Side-chain preferences of a minibinder against a DUF6457 domain-containing protein

A phenylalanine stands out from one helix of the target, a DUF6457 domain-containing protein from Actinomycetes, and the starting binder gathers nonpolar side chains around its ring. The binder is a helical minibinder of 89 residues. Nothing here was measured experimentally: the structures and the effects on binding are all computational predictions.

The target sequence, possibly one domain of the protein, is: MAHHKDDPETMARMRTWLAAVAGELGLDDGLPAEAEKPVLDLISQVAHGPSRPGAPLTAFLVGVAVGRGESLEDQTAAISSGPARFPFRT

The starting binder is: SNSWNLSSPDQVDAFVERQVRIAVRSAARFISGGDDEAVEALFQSPVVQDFKNSLIELARQFAGDTKTAKTGVAFALMAIRRELIDAAQ

Predicted structure:
Amino acid sequence: MAHHKDDPETMARMRTWLAAVAGELGLDDGLPAEAEKPVLDLISQVAHGPSRPGAPLTAFLVGVAVGRGESLEDQTAAISSGPARFPFRT
Amino acid sequence: SNSWNLSSPDQVDAFVERQVRIAVRSAARFISGGDDEAVEALFQSPVVQDFKNSLIELARQFAGDTKTAKTGVAFALMAIRRELIDAAQ
């Protein structure tokens, strides 16, 4: 089933939010515009797993990997493959 | 604007709390117009307080790695904001 959150208007609102967050945090490179869809997809995948606070902390770990220069694509693939791949899970 | 270097656990704690408040205010504006009482009620809710405390514990592990910690926090803020909005719908 297609995600309605991926429509152009929803993505535009998310880009506006990401730009505001990057500005407020003082991030030199900003957040990658392409990060919003993979993160929203991750939130959707985790929503039926551990309810609290699973998806936001998973997103933190993805952001850590991206901040170290790792591929966002590789990190979202690793998460989809299974829970044992995240180094900070408890 | 505050320039955070995140070189110590105390700086991480203060940074995370400030950023969670900003994300909560953004969510509260979307949900209910975002007056100060609504923002504070949402910030003090168990779901947000549990998230904030867990995020602090994780982010402290990256004290001294400012860009990494900031990027991780930014991704977490995006996710919690969305979760709060979705829960209110």
């Amino acid at each position: 089933m297609a995600h309605h959150k991926d429509d152009p208007e929803t993505m535009a609102r998310m880009r506006t939010w990401l730009a505001a967050v990057a500005g407020e945090l003082g991030l030199d490179d900003g957040l990658p515009a392409e990060a919003e869809k993979p993160v929203l997809d991750l939130i959707s995948q985790v929503a039926h797993g551990p309810s609290r606070p699973g998806a936001p902390l998973t997103a933190f770990l993805v952001g850590v990997a991206v901040g170290r220069g790792e591929s966002l694509e590789d990190q979202t693939a690793a998460i989809s493959s299974g829970p044992a791949r995240f180094p900070f899970r408890t | 604007s505050n320039s955070w270097n995140l070189s110590s656990p105390d700086q991480v704690d203060a940074f995370v709390e400030r950023q969670v408040r900003i994300a909560v205010r953004s969510a509260a504006r979307f949900i209910s117009g975002g007056d100060d009482e609504a923002v504070e009620a949402l910030f003090q809710s168990p779901v947000v307080q549990d998230f904030k405390n867990s995020l602090i514990e994780l982010a402290r592990q990256f004290a001294g790695d400012t860009k990494t910690a900031k990027t991780g926090v930014a991704f977490a803020l995006m996710a919690i904001r969305r979760e709060l909005i979705d829960a209110a719908q």

That phenylalanine, target Phe60, meets binder helices 3 and 4. Helix 4 runs on across a broad, largely hydrophobic surface, while helix 1 rests against target Trp17, Glu24 and Leu25. Each variant is made from the current lead, initially the starting binder, and compared with it. Substitutions are carried forward only when their variant takes the lead.

The pair L58I and R82Q leaves predicted binding about the same. On binder helix 3, Ile58 keeps the leucine's contact with target Phe60 but not with Leu57. On helix 4, Gln82 removes a positive charge from beside target Lys5, but gives up packing against Lys5 and Leu40, and binder Asp86 loses its salt bridge to that lysine. Relief of repulsion may offset these losses.

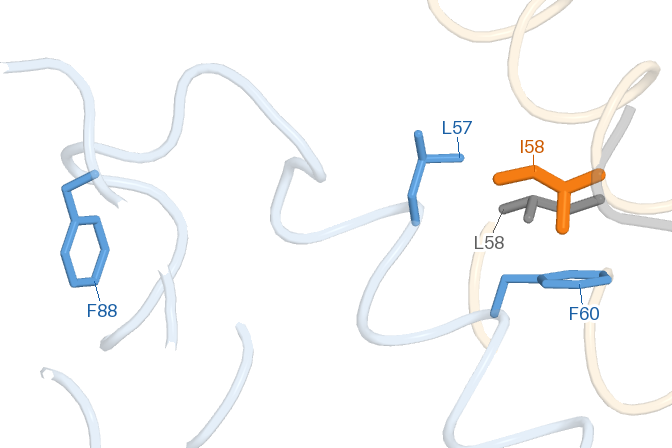
L58I, with the old side chain in gray, the new one in orange, and target Leu57, Phe60 and Phe88 in blue. In every panel, a dashed line is a polar contact in that particular model; the discussion ignores those that don't recur across predictions.

E83W makes no appreciable difference to the prediction. The glutamate on binder helix 4 lies against target Pro56, whereas the tryptophan only grazes target Arg52, so its large ring apparently finds little to bury itself against.

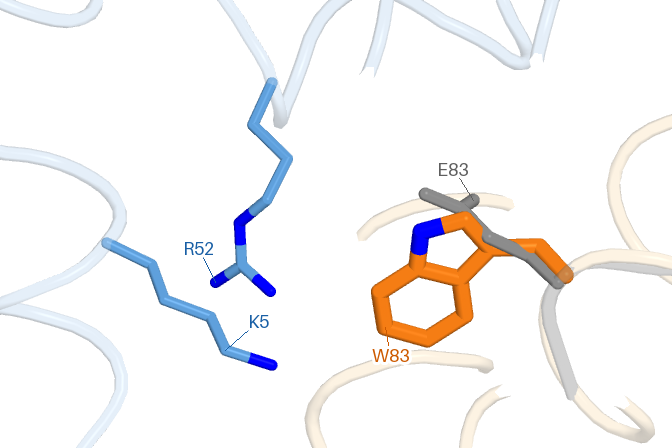
E83W near target Lys5 and Arg52, with the old binder laid onto the new pose.

S54T with E83L comes out level in the prediction. Binder Thr54 on helix 3 still meets target Leu57, and binder Leu83 still meets target Pro56. Elsewhere, target Lys5 loses both its salt bridge with binder Asp86 and its like-charge contact with binder Arg82, changes that may cancel.

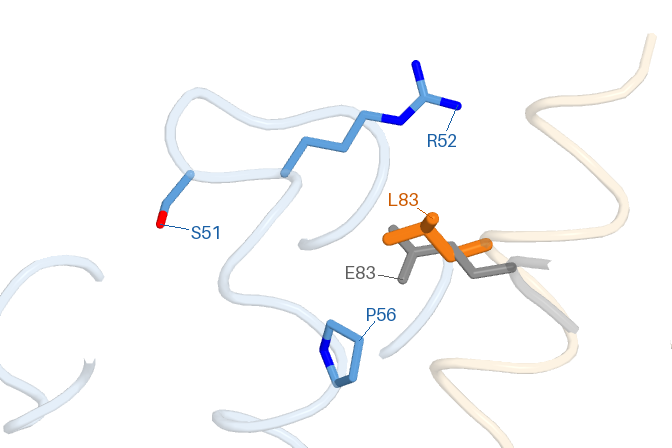
E83L beside target Ser51, Arg52 and Pro56.

Predicted affinity holds steady with F75Y. The phenylalanine on binder helix 4 sits in a pocket of target Leu31, Ala35, Val39, Ala59, Val62, Gly63 and Val66. Tyrosine keeps these neighbours except Ala35, suggesting that the ring does the work and the hydroxyl is merely tolerated.

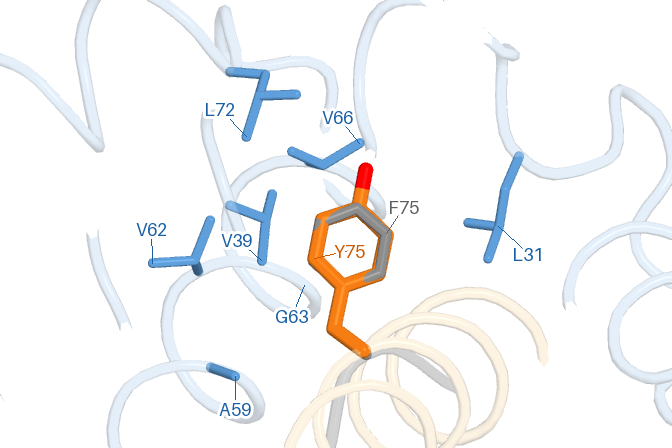
F75Y among target Leu31, Val39, Ala59, Val62, Gly63, Val66 and Leu72.

The variant carrying S54W and G72E is predicted to impair binding. Beforehand, binder Ser54 touches target Leu57, and Gly72 on binder helix 4 lightly brushes target Ala59, Phe60, Gly63 and Val64. The variant cannot be placed reliably, so its contacts are unknown. A glutamate could be crowded and poorly solvated in that nonpolar space, but the bulky tryptophan may also be responsible.

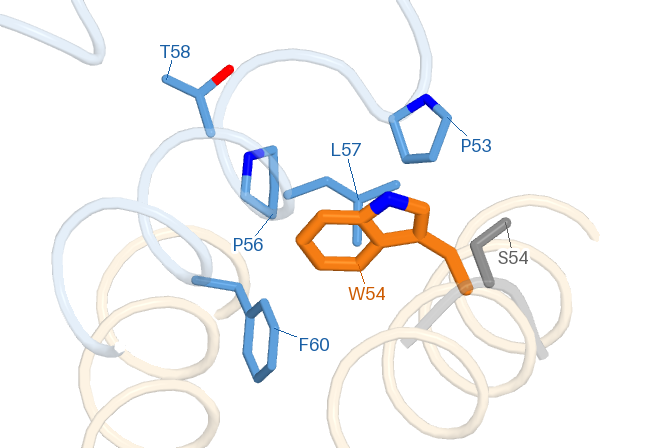
S54W with target Pro53, Pro56, Leu57, Thr58 and Phe60, the variant laid onto the earlier design's pose.

D50W is about equal to the current lead by the score. The aspartate on binder helix 3 has no persistent partner, and the tryptophan reaches target Pro53 and Leu57. Added contact alone evidently does not guarantee a predicted gain.

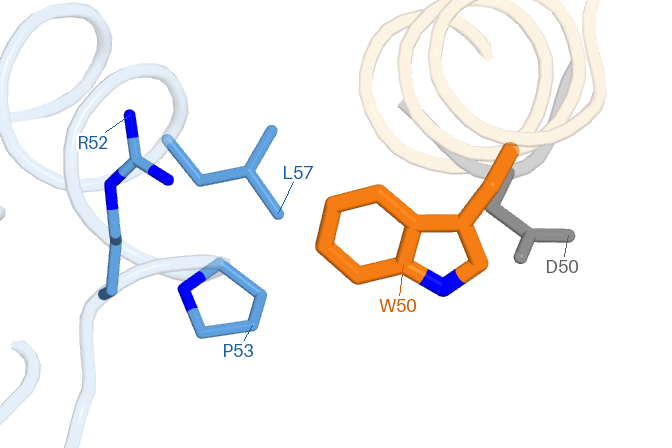
D50W with target Arg52, Pro53 and Leu57.

F51R comes out ahead in the prediction and becomes the current lead. On binder helix 3, the phenylalanine lies against target Pro56 and Leu57, while the arginine lies against Pro53. Binder Phe30, Leu58 and Ala76 gain contacts with target Thr10, Leu61 and Pro56 respectively, as binder Gln19 leaves target Leu25 and binder Glu83 draws back from Pro56. Exchanging a rigid ring for a flexible chain with a water-compatible tip may let the helices settle differently.

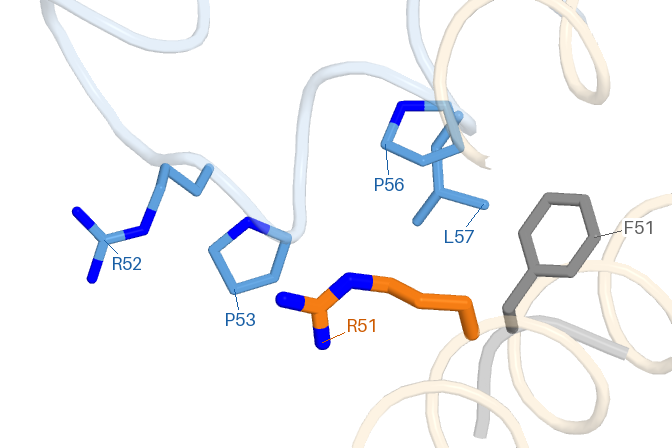
F51R with target Arg52, Pro53, Pro56 and Leu57.

Combining K67F with D86L gives a predicted loss. On binder helix 4, Lys67 only skims target Gly67, whereas the phenylalanine rests on target Leu27 and Gly67. Binder position 86 has no consistent partner in either model. Binder Ala76, Met78 and Ala79 lose target Pro56, Leu40 and Ala55 respectively, so the middle of the helix may sit less well, though neither substitution can be singled out.

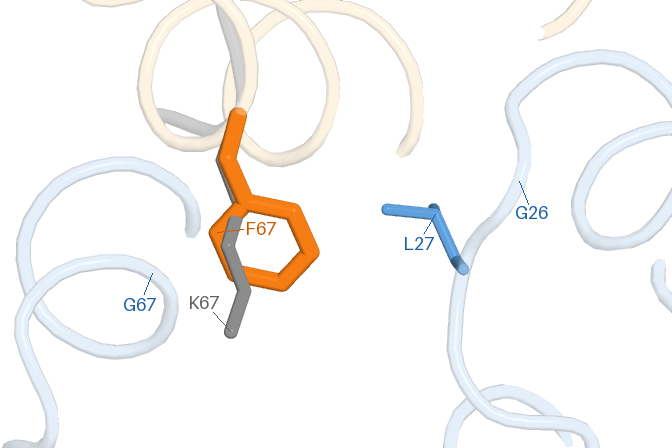
K67F with target Gly26, Leu27 and Gly67.

With A74L, predicted affinity rises sharply, and this variant takes the lead. The alanine on binder helix 4 scarcely reaches target Val21, Leu25 and Leu27. Leucine nestles among target Leu18, Val21, Ala22 and Leu27, probably filling a hydrophobic hollow that a methyl group leaves open. That appears to outweigh a lost contact between binder Phe62 and target Arg68.

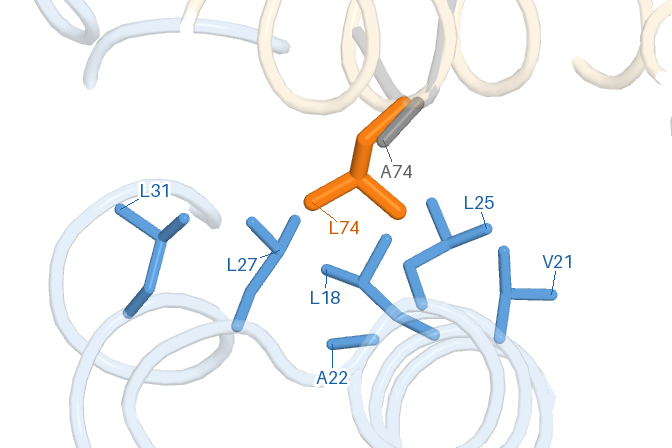
A74L among target Leu18, Val21, Ala22, Leu25, Leu27 and Leu31.

F30V and T68A together are predicted to improve binding, and both are carried forward. The smaller side chains keep the old partners: target Thr10 for Val30 on binder helix 1, and target Val64 and Arg68 for Ala68 on helix 4. Binder Gln19 gains a hydrogen bond to target Glu24, and binder Phe62 and Lys67 meet target Arg68 and Gly67, although binder Val73, Ala76 and Ala79 lose contacts. Less bulk may allow a closer local fit, but the credit cannot be divided.

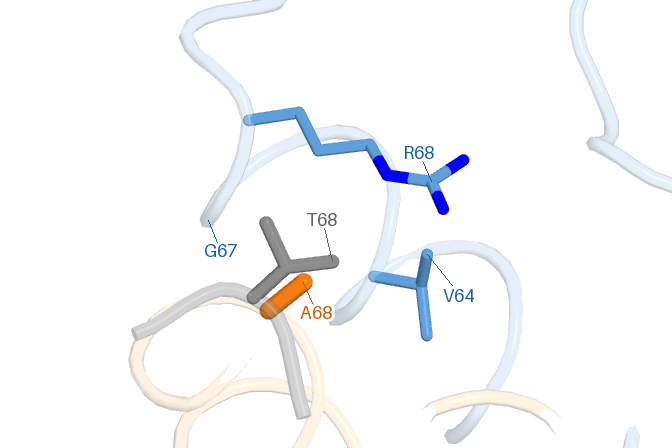
T68A with target Val64, Gly67 and Arg68.

R29E is essentially neutral in the prediction. The arginine on binder helix 1 has no lasting target contact, and the glutamate only brushes target Arg13, probably too loosely for their opposite charges to matter.

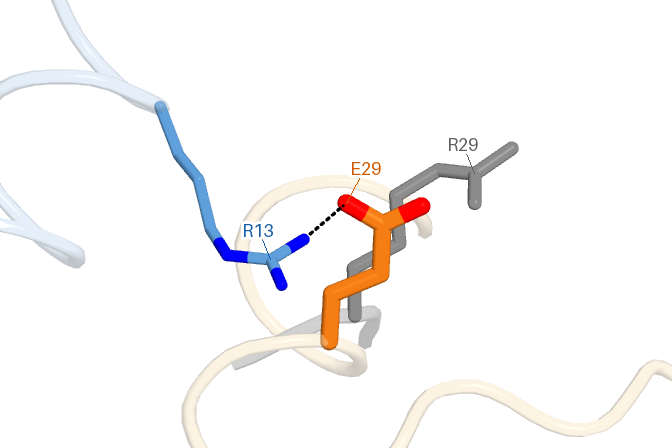
R29E with target Arg13.

E83D leaves predicted affinity much as it is. Binder Glu83 now hardly reaches target Pro56, and the shorter aspartate forms a salt bridge with target Arg52. Such a pairing may do little more than repay the cost of taking both charges from water.

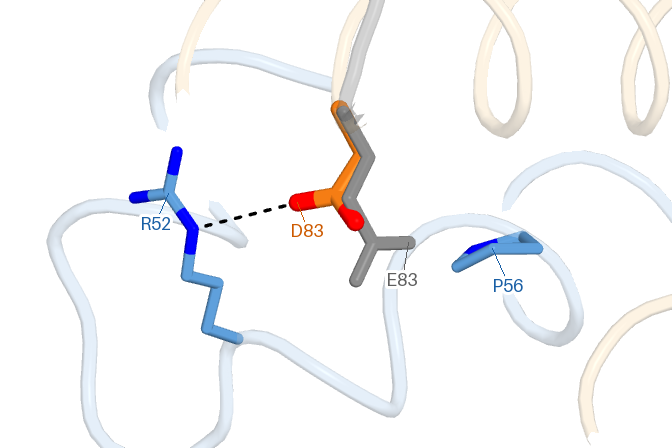
E83D with target Arg52 and Pro56.

I85E brings a large predicted loss. Near the end of binder helix 4, the isoleucine lies against target Lys5, whereas the glutamate holds no stable contact despite its complementary charge. The hydrogen bond from binder Gln19 to target Glu24 also disappears, amid other shifts. The position seems to need nonpolar bulk, which can pack against the hydrocarbon stem of a lysine.

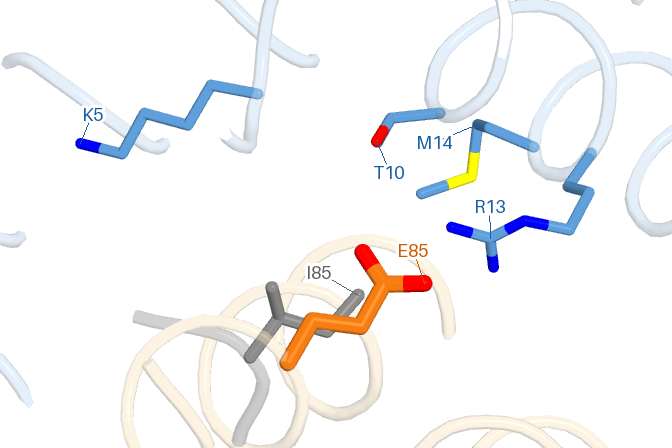
I85E with target Lys5, Thr10, Arg13 and Met14.

R18N with L74Q comes out far behind in the prediction. On binder helix 1, Arg18 forms a salt bridge with target Glu24, which the asparagine only grazes. Binder Gln74 touches target Val21 and Leu25 but abandons the leucine's contacts with Leu18, Ala22, Leu27 and Leu31. A polar amide plausibly suits this hollow poorly, consistent with A74L, although the broken salt bridge may share the blame.

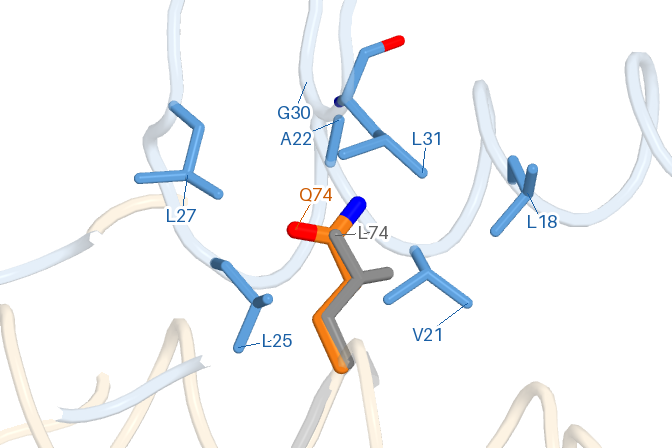
L74Q among target Leu18, Val21, Ala22, Leu25, Leu27, Gly30 and Leu31.

V30L yields neither a clear gain nor a clear loss in the prediction. Binder Val30 touches target Thr10, while the leucine finds no regular partner. Binder Ala23 and Ser26 leave target Trp17 as binder Phe15 gains target Val21 and Glu24, perhaps an even exchange along helix 1.

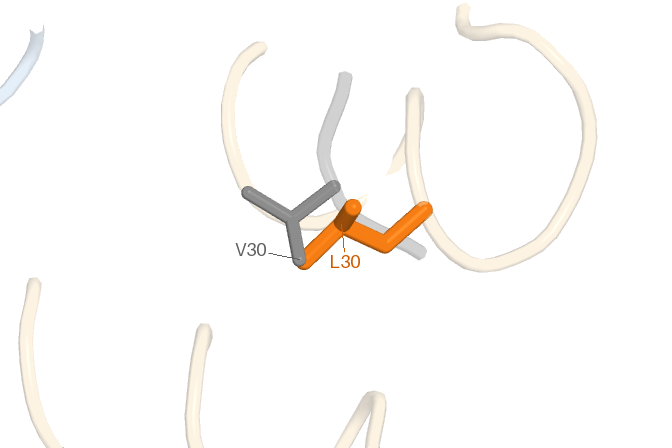
V30L, with the old binder laid onto the new pose and no target residue close enough to be drawn.

Predicted affinity falls steeply with A68Y. Like the alanine, binder Tyr68 touches target Val64 and Arg68, and it adds Gly67. However, binder Phe62 and Lys67 lose target Arg68 and Gly67, contacts that arrived with the variant containing T68A. The ring probably wedges apart surfaces that a small residue lets close.

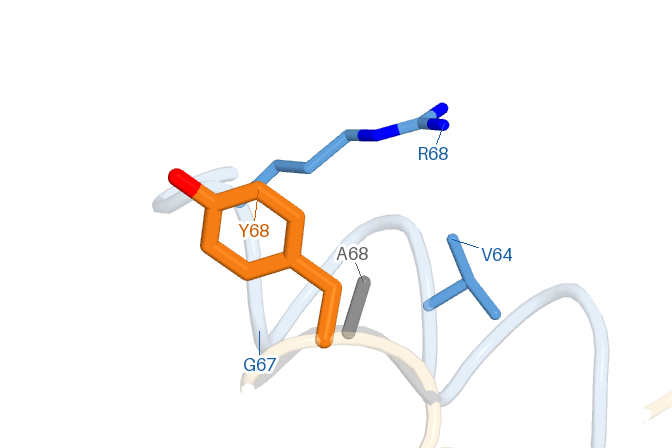
A68Y with target Val64, Gly67 and Arg68.

The variant with I22S and A69I is superior by the score and becomes the current lead. On binder helix 1, Ile22 only skims target Trp17 and Glu24, whereas serine hydrogen-bonds to Trp17. Position 69 on binder helix 4 just brushes target Phe60 as either alanine or isoleucine. Binder Arg51, Val73 and Ala76 regain target Pro53, Phe60 and Pro56 respectively, while binder Gln19 loses its hydrogen bond. The new polar contact and the repacking could both contribute, and neither substitution is tested alone.

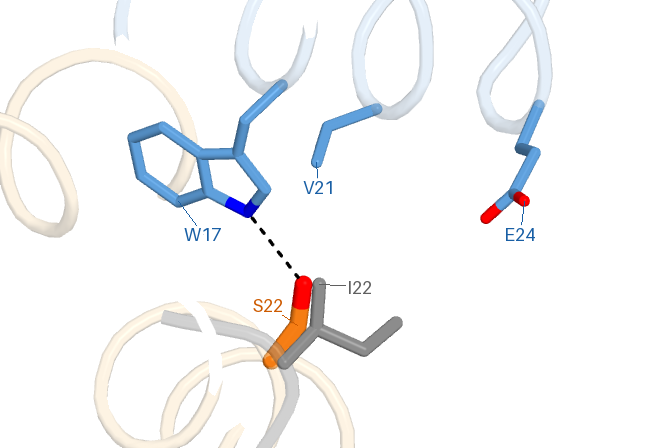
I22S with target Trp17, Val21 and Glu24.

Together, L55V and A59F are inferior by the score. Both original side chains on binder helix 3 rest against target Phe60. Valine keeps that contact, but the new phenylalanine, for all its size, hardly does. Binder Ser54, Leu58 and Val73 lose target Leu57, Leu61 and Phe60 respectively, suggesting that the pair disturbs a closely fitted patch.

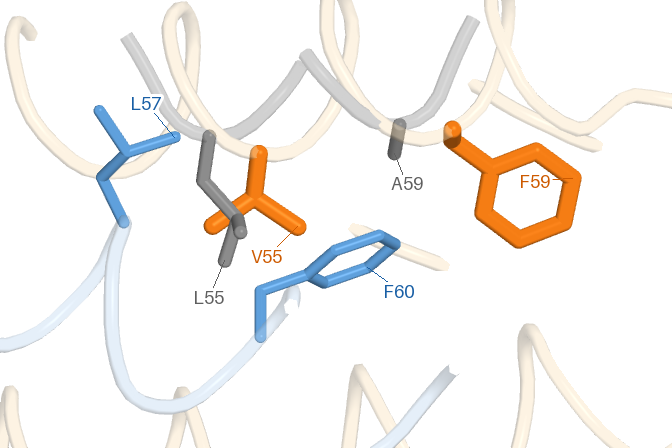
L55V and A59F with target Leu57 and Phe60.

The best design overall carries I22S, F30V, F51R, T68A, A69I and A74L. It comes out far ahead of the starting binder in the prediction, and its interface is modelled with confidence.

Its sequence is: SNSWNLSSPDQVDAFVERQVRSAVRSAARVISGGDDEAVEALFQSPVVQDRKNSLIELARQFAGDTKAIKTGVLFALMAIRRELIDAAQ

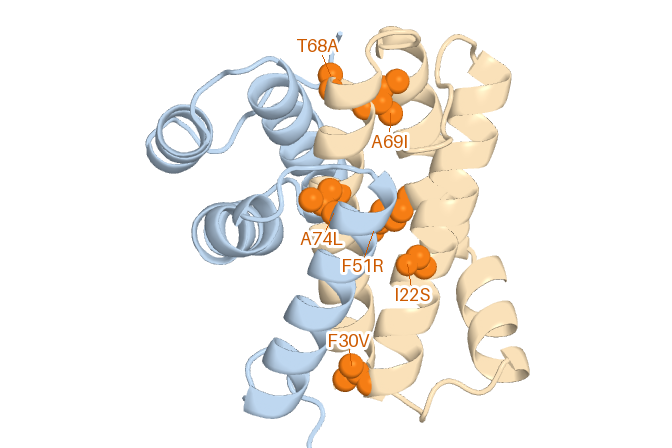
The whole final complex, with the target in pale blue, the binder in pale orange and side chains that differ from the start as orange spheres.

The predictions favor a binder whose helix 4 carries a hydrophobic interface: leucine at 74 against target Leu18, Val21, Ala22 and Leu27, an aromatic ring at 75 in the neighbouring pocket, a small residue at 68 against target Val64, and isoleucine at 85 against target Lys5. On binder helix 3, they favor keeping Leu55 and Ala59 beside target Phe60, and arginine over phenylalanine at 51. Binder Ser22, which bonds to target Trp17, belongs to the favored design along with Val30 and Ile69, though each gained only as part of a pair. The substitutions tried at binder positions 29, 50 and 83 make little predicted difference, even when they add a contact. The clearest things to avoid are a large ring at 68 and a negative charge at 85. Paired substitutions also argue, less directly, against a polar residue at 74, a charge at 72, and added bulk at 59.